# Side-chain requirements of a minibinder against a bacterial phosphoesterase

The surface covered by the binder on this bacterial phosphoesterase consisted mostly of loops, bordered by helices. It combined exposed backbone at glycines, small hydrophobic patches, and a scattering of aspartates and arginines. The binder was a helical minibinder of 91 residues.

Target sequence: MLLGVFSDVHDNLDKLRKLLDLYQQRGISTLIFCGDFCSPVPARIMGASGLEIHCVFGNGDGDRFTMLQLAHEGFSNLQLHGEYAELEFAGAKIAVTHYPFYGKALARTGDYQAVFCGHTHQLHEERIGECLWLNPGDVLGLQGRSTCAIYDTETNQAEILEL

Starting binder sequence: SLSYEVYGLKLKIAVKKGDIKKALEVIEKFAKDHPGYGIAYLYEFADENIISKEKGLKEVEKLGKILKKSPKYSKYVAIQLESAYNNIKEL

A model of the two together, with the target as the first chain:
């Protein structure tokens, strides 16, 4: 099963729309978002895409009530899990947290096939035992390079895409 | 500075009353306190036809001039202004 993995949009709507188009073109309909929308506007765009998007909150997500209302009232495909998510896709156990320190600790438990995080705006891929610990980089493109990932639950590998 | 939710509520009220001038004043104040939020809501106003495309482009340029003088200006804000302008331009 192929999953889209992305993080740290920070209201870069250009790159967010390009990201959603790219996943749709690749036939990827299930996405994981590692936090930092930051305003409710990216959440509305994500919800309107019709893609199944599993989200956690980051440190920049200040209006969580409005985003919860958007999901509840109009976008059932936008699944807001709070500070942390524990997910399972095609038998693969996956943990999601915005924060690398917490993500690294989860990866060290041995309980997850993969752990996804964000926050640093830096692409990072590391194997901790059998677990993939991945930061897909940032959609914002803080250092001039906007990225996202495609994760394969069968191979436990990620492909990095430039936006 | 006001909370994100208070600014959001002020915007909803102004838009529901059809008071676009007030709504744009609230966006400017929102952007001064929380630049990314104010910029994103300005884009949404153009995208939802609350203001015209042409008005949206002018308002982003105006907001950009204001924010460049702000102590909250940063590389984040520069990227967000450019993104909003480009998205409105493509409407």
């Amino acid at each position: 099963m192929l999953l889209g993995v992305f993080s740290d949009v920070h209201d870069n709507l250009d790159k967010l729309r390009k990201l959603l188009d790219l996943y749709q073109q690749r036939g990827i309909s299930t996405l994981i978002f590692c936090g930092d929308f930051c305003s409710p506007v990216p959440a509305r765009i994500m919800g309107a895409s019709g893609l199944e998007i599993h989200c956690v909150f980051g440190n920049g997500d200040g209006d969580r009530f409005t985003m919860l209302q958007l999901a509840h009232e109009g976008f059932s495909n936008l699944q807001l899990h709070g500070e942390y998510a524990e997910l399972e896709f095609a038998g693969a156990k996956i943990a999601v947290t915005h924060y690398p320190f917490y993500g690294k600790a989860l990866a060290r438990t041995g309980d997850y096939q993969a752990v996804f995080c964000g926050h640093t705006h830096q692409l990072h891929e590391e194997r901790i035992g059998e677990c993939l610990w991945l930061n897909p980089g940032d959609v914002l493109g803080l250092q001039g390079r906007s990225t996202c990932a495609i994760y394969d639950t069968e191979t436990n590998q990620a492909e990095i895409l430039e936006l | 500075s006001l909370s994100y939710e208070v600014y959001g509520l002020k915007l909803k009220i102004a838009v529901k009353k059809g008071d676009i001038k007030k709504a744009l004043e609230v966006i400017e104040k929102f952007a001064k306190d929380h630049p990314g939020y104010g910029i994103a809501y300005l884009y949404e106003f153009a995208d939802e036809n609350i203001i015209s495309k042409e008005k949206g482009l002018k308002e982003v340029e105006k907001l950009g001039k204001i924010l460049k003088k702000s102590p909250k200006y940063s590389k984040y804000v520069a990227i967000q202004l450019e993104s909003a302008y480009n998205n409105i331009k493509e409407l």

In the starting design, binder helix 3 lay across the target from C38 to R44. Helix 5 met the target's H10 to D14 segment and the loop carrying L140 and L142, while helix 1 reached target G62 and D63. All structures and changes in binding described here were computed, and none was measured. Each variant was compared with the template, meaning the best design up to that point, and substitutions always refer to the binder.

## The helix 3 face and the interface margins

A40L, in helix 3, had a negative predicted effect. Alanine had rested against target D11 and V41, and the leucine variant could not be placed reliably on the target. The space between those residues probably suited a methyl group better than a branched side chain.

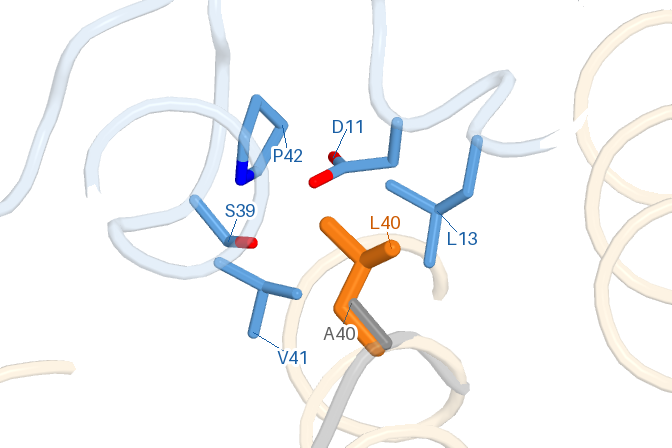
A40L laid onto the template's pose, with the old side chain in gray, the new one in orange and target residues, including D11 and V41, in blue. Each close-up shows one of several predicted models, with close polar atoms joined by dashes; the discussion ignores those that don't recur across predictions.

Y4P, in helix 1, improved predicted binding and was carried forward. Tyrosine had touched target G62 and D63, whereas proline touched only G62. Elsewhere, binder S83, N86 and N87 lost contacts with target D14. Proline is often tolerated near the start of a helix, but the contacts did not explain the gain.

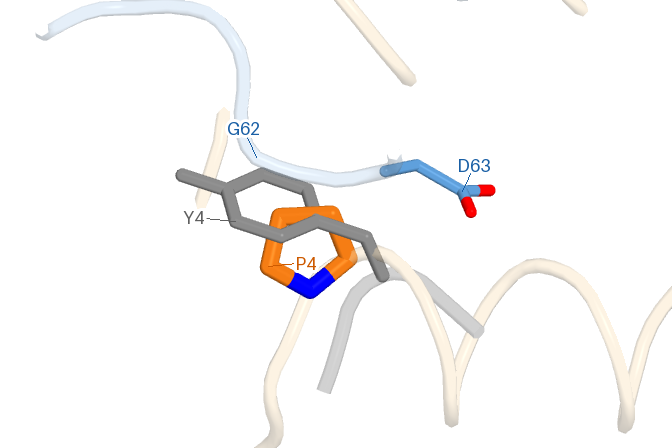
Y4P beside target G62 and D63.

E90N, near the end of helix 5, left predicted binding essentially unchanged and was not retained. Neither side chain made a persistent contact with the target, consistent with a position outside the interface. Small packing gains elsewhere accompanied the loss of the salt bridge between binder E48 and target R44.

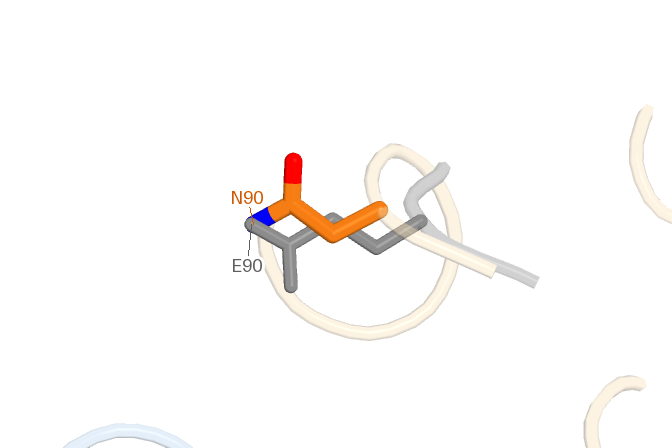
E90N, with no target residue near enough to be drawn.

Y37F, in helix 3, was computed to be unfavorable. Tyrosine had lain against target C38, S39 and P40 while hydrogen bonding to the backbone of C38, G60 and G62. Phenylalanine preserved the packing and also touched G62, but made none of those bonds. Because the two residues differ only by a hydroxyl, that group likely helped anchor the binder to the target's loops.

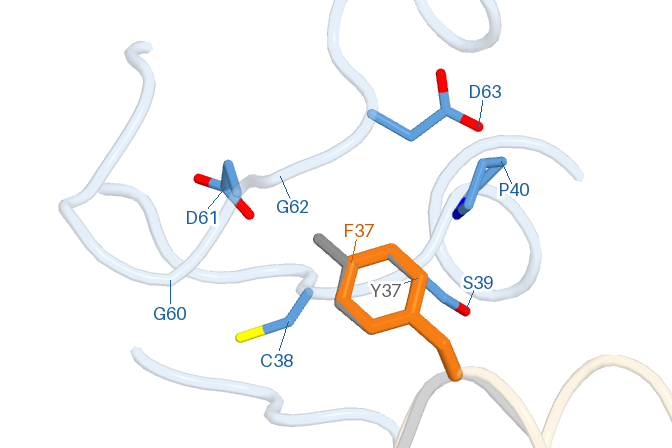
Y37F among target C38, S39, P40, G60 and G62.

Y37M reduced predicted binding sharply. The tyrosine's network of contacts gave way to a complex with no dependable arrangement. Methionine lacks both the hydroxyl and the rigid ring, and its poorer showing than phenylalanine suggested that the ring contributed in its own right.

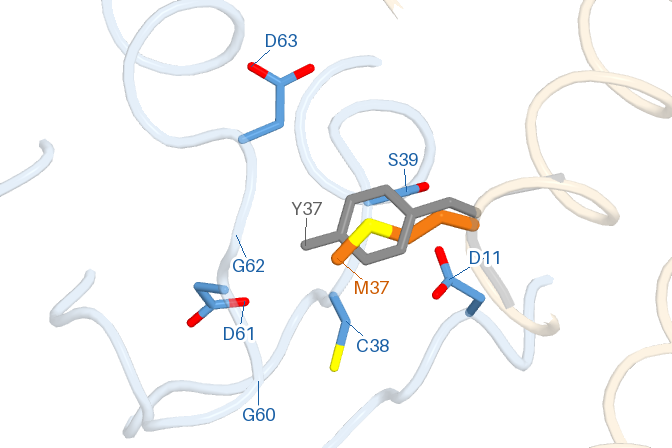
Y37M near target D11, C38, S39 and G60 to D63.

## Helices 3 and 5 around the H10 to D14 segment

S83D, in helix 5, had a strongly negative predicted effect. Serine had hydrogen bonded to target N12 and to the backbone of L13 and D14, while the aspartate variant had no well-defined binding mode. A larger, negatively charged group was plausibly a poor match for a tight site near target D11 and D14.

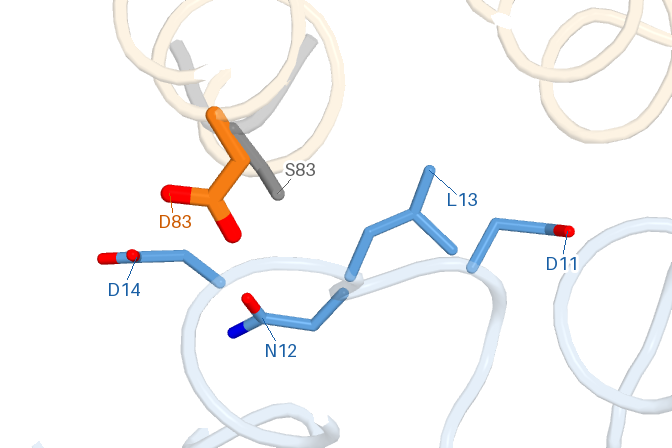
S83D laid onto the template's pose, beside target D11, N12, L13 and D14.

The E5R/A40R variant was expected to be a much weaker binder. In the template, binder E5 sat close to the like-charged target D63, and binder A40 fitted against target D11 and V41. The variant's position on the target was uncertain. Crowding at position 40 may have outweighed any relief of repulsion at position 5, although the two effects were not separated.

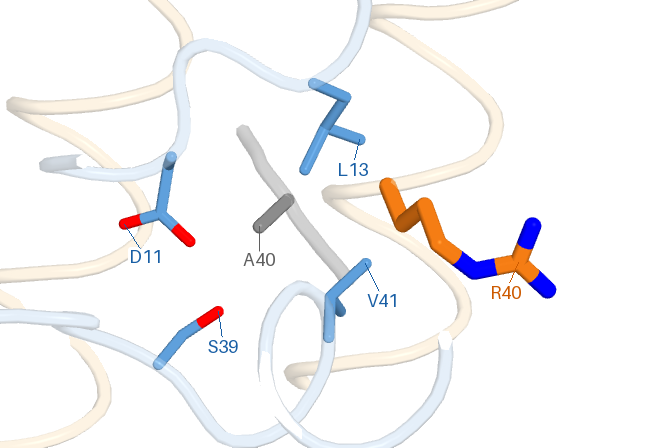
A40R, from the E5R/A40R variant, with target D11, L13, S39 and V41.

I79V, in helix 5, was computed to be highly unfavorable. Isoleucine had contacted target N12 and L140, and no trustworthy placement emerged with valine. Valine is only one carbon smaller, so the hydrophobic contact with L140 may have depended on the full reach of isoleucine.

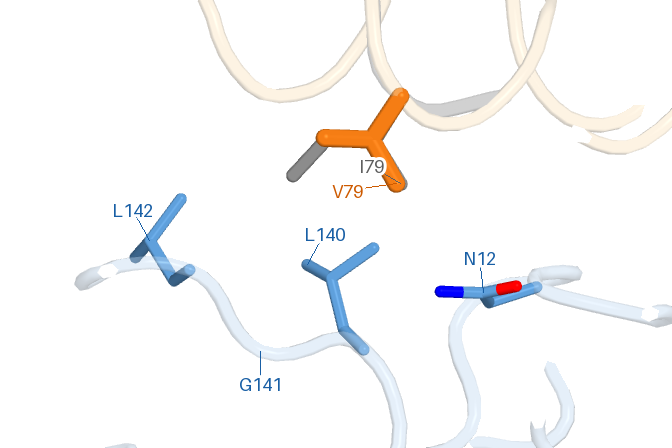
I79V facing target N12, L140, G141 and L142.

With Y37H, back in helix 3, predicted binding was greatly reduced. The modelled complex was too uncertain to show whether any of the tyrosine's contacts survived. Histidine is aromatic and can hydrogen bond, but it is shorter and more polar, and presumably could reproduce neither the packing nor the reach to the target backbone.

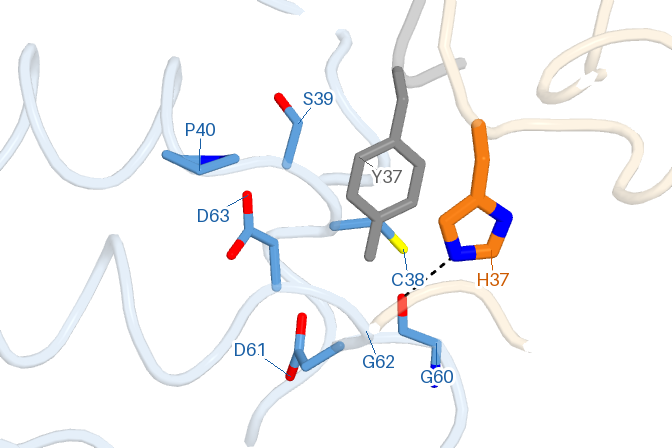
Y37H with target C38 to P40 and G60 to D63.

## The H10 site and the arginine edge

Y76E, in helix 5, had a strongly positive predicted effect and entered the template. Tyrosine had nestled among target H10, H121, L140 and L142. Glutamate kept contact with H10 and L140 and added a hydrogen bond to H10, while the salt bridge from binder E48 to target R44 disappeared. A carboxylate able to accept a hydrogen bond from histidine appeared to suit this site better than a bulky ring with broader contacts.

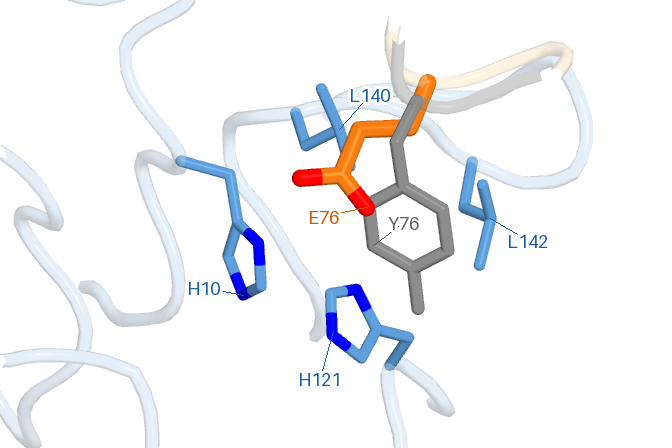
Y76E among target H10, H121, L140 and L142.

E48F/N87S was computed to be favorable, and both substitutions were carried forward. In helix 3, E48 had only grazed target R44, whereas phenylalanine settled against it, as aromatic rings often do with arginine. In helix 5, serine kept the asparagine's hydrogen bond to target R17 but gave up its contact with L13. Binder K75 also stopped packing against target L142. The new aromatic contact was a plausible source of the gain, but neither substitution was tested alone.

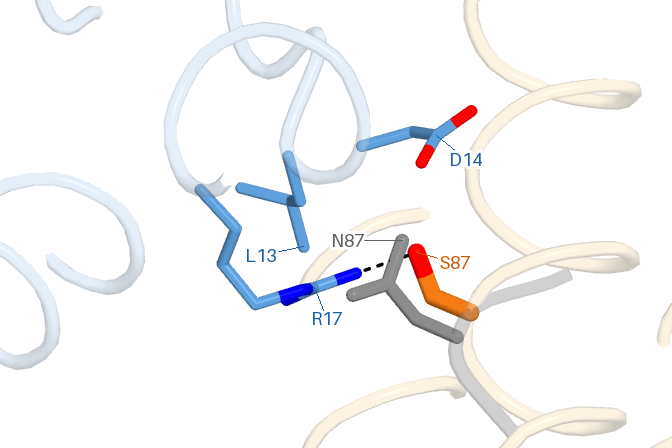
N87S, from the E48F/N87S variant, beside target L13, D14 and R17.

S87H was neutral for predicted binding, so serine stayed. Histidine exchanged the hydrogen bond to target R17 for one to target D14. Among other shifts, binder D47 formed a salt bridge with target R17, binder K12 hydrogen bonded to target T66, and binder S83 lost its packing against target N12. This edge of the interface seemed to accept alternative polar arrangements.

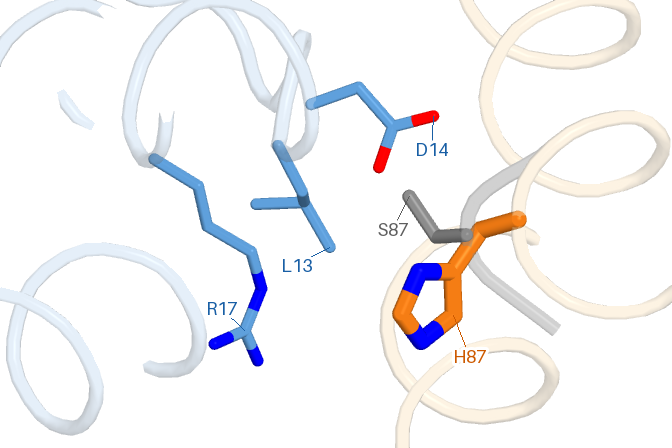
S87H beside target L13, D14 and R17.

## The hydrophobic patches at V41 and L140

Y41F/K75W greatly reduced predicted binding. Binder Y41, in helix 3, had covered target P40 and V41, and binder K75, in helix 5, had hydrogen bonded to the backbone of target L142. The variant adopted no reliable orientation. The missing hydroxyl, the exchange of a flexible lysine for a bulky indole, or both could have been responsible.

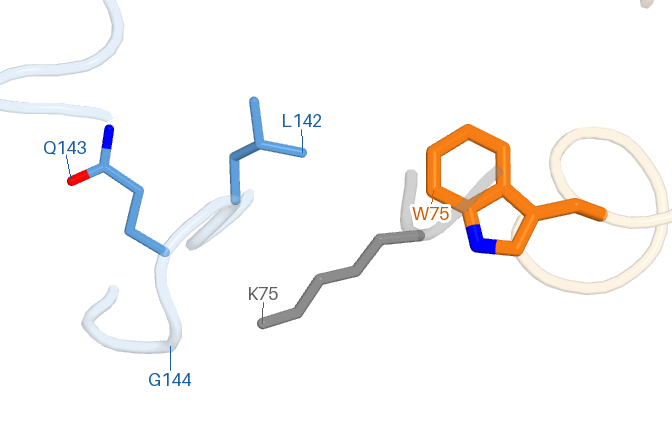
K75W, from the Y41F/K75W variant, laid onto the template's pose near target L142, Q143 and G144.

I79V, now made in the template containing E76, F48 and S87, again had a strongly negative predicted effect. Valine still touched target L140, but binder Y37 lost its hydrogen bond to the backbone of target C38, and both Y37 and Y41 lost contact with target P40. New contacts with target T66 and L142 did not compensate. The shorter side chain may have let the binder shift, loosening helix 3.

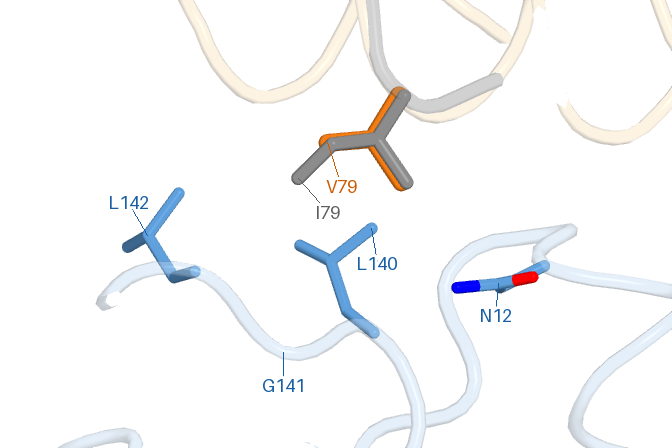
I79V with target N12 and L140 to L142.

The A40N variant was expected to be a far weaker binder. Asparagine kept the alanine's contacts with target D11 and V41, reached L13, and hydrogen bonded to both the side chain and the backbone of D11. These added contacts did not account for the loss. Taken with the leucine and arginine variants, the result suggested limited room at this position, perhaps compounded here by the cost of burying a polar amide.

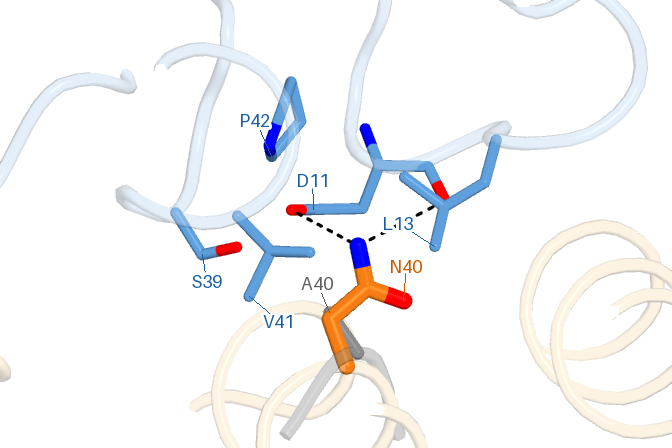
A40N among target D11, L13, S39, V41 and P42.

Y43W, in helix 3, made no appreciable difference to predicted binding and was not adopted. Tryptophan lay against target L13 and V41, as tyrosine had, and extended to target I45. The patch apparently had room for a larger ring without rewarding it.

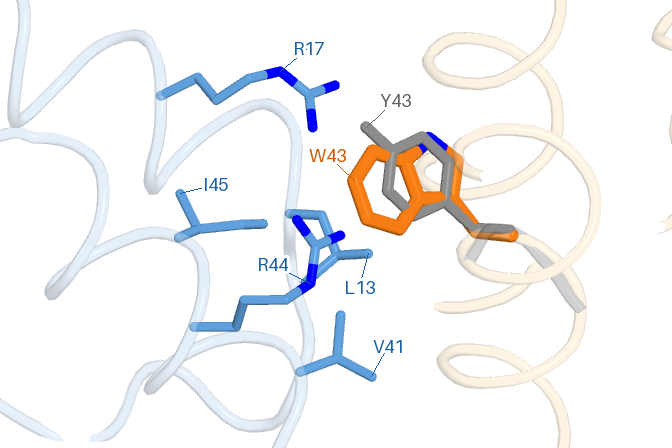
Y43W with target L13, R17, V41, R44 and I45.

## The assembled interface

The best design overall was Y4P/E48F/Y76E/N87S. It was expected to be a much stronger binder than the starting design, and its interface was modelled with confidence.

Final binder sequence: SLSPEVYGLKLKIAVKKGDIKKALEVIEKFAKDHPGYGIAYLYEFADFNIISKEKGLKEVEKLGKILKKSPKYSKEVAIQLESAYNSIKEL

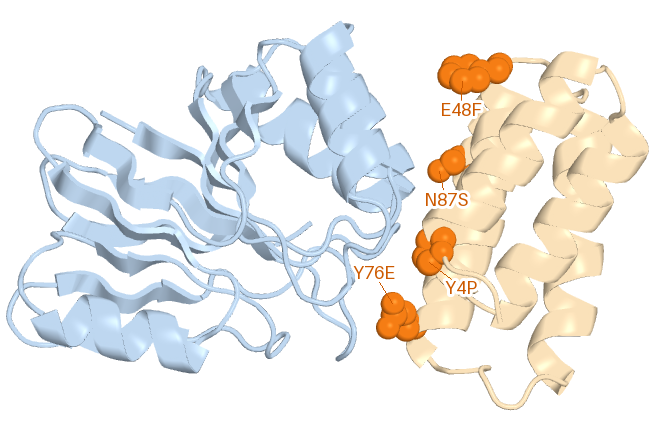
The final complex, with the target in pale blue, the binder in pale orange and the side chains that differ from the start as orange spheres.

The predictions favored an interface carried by binder helices 3 and 5. On helix 3, they called for tyrosine at position 37, with its ring against target C38 to P40 and its hydroxyl within reach of the loop backbone, and for a side chain as small as alanine at position 40. On helix 5, they favored glutamate at 76 to pair with target H10, isoleucine at 79 against target L140, and a small, neutral hydrogen-bonding residue such as serine at 83.

At the margins, proline was preferred to tyrosine at binder position 4, and phenylalanine at 48 with serine at 87 was favored as a pair. Positions 43, 87 and 90 tolerated tryptophan, histidine and asparagine, respectively. The predictions argued against replacing Y37, enlarging A40, shortening I79, placing aspartate at 83, or combining Y41F with K75W. Across this surface, they favored side chains of fitting size and chemistry over those that simply made more contacts.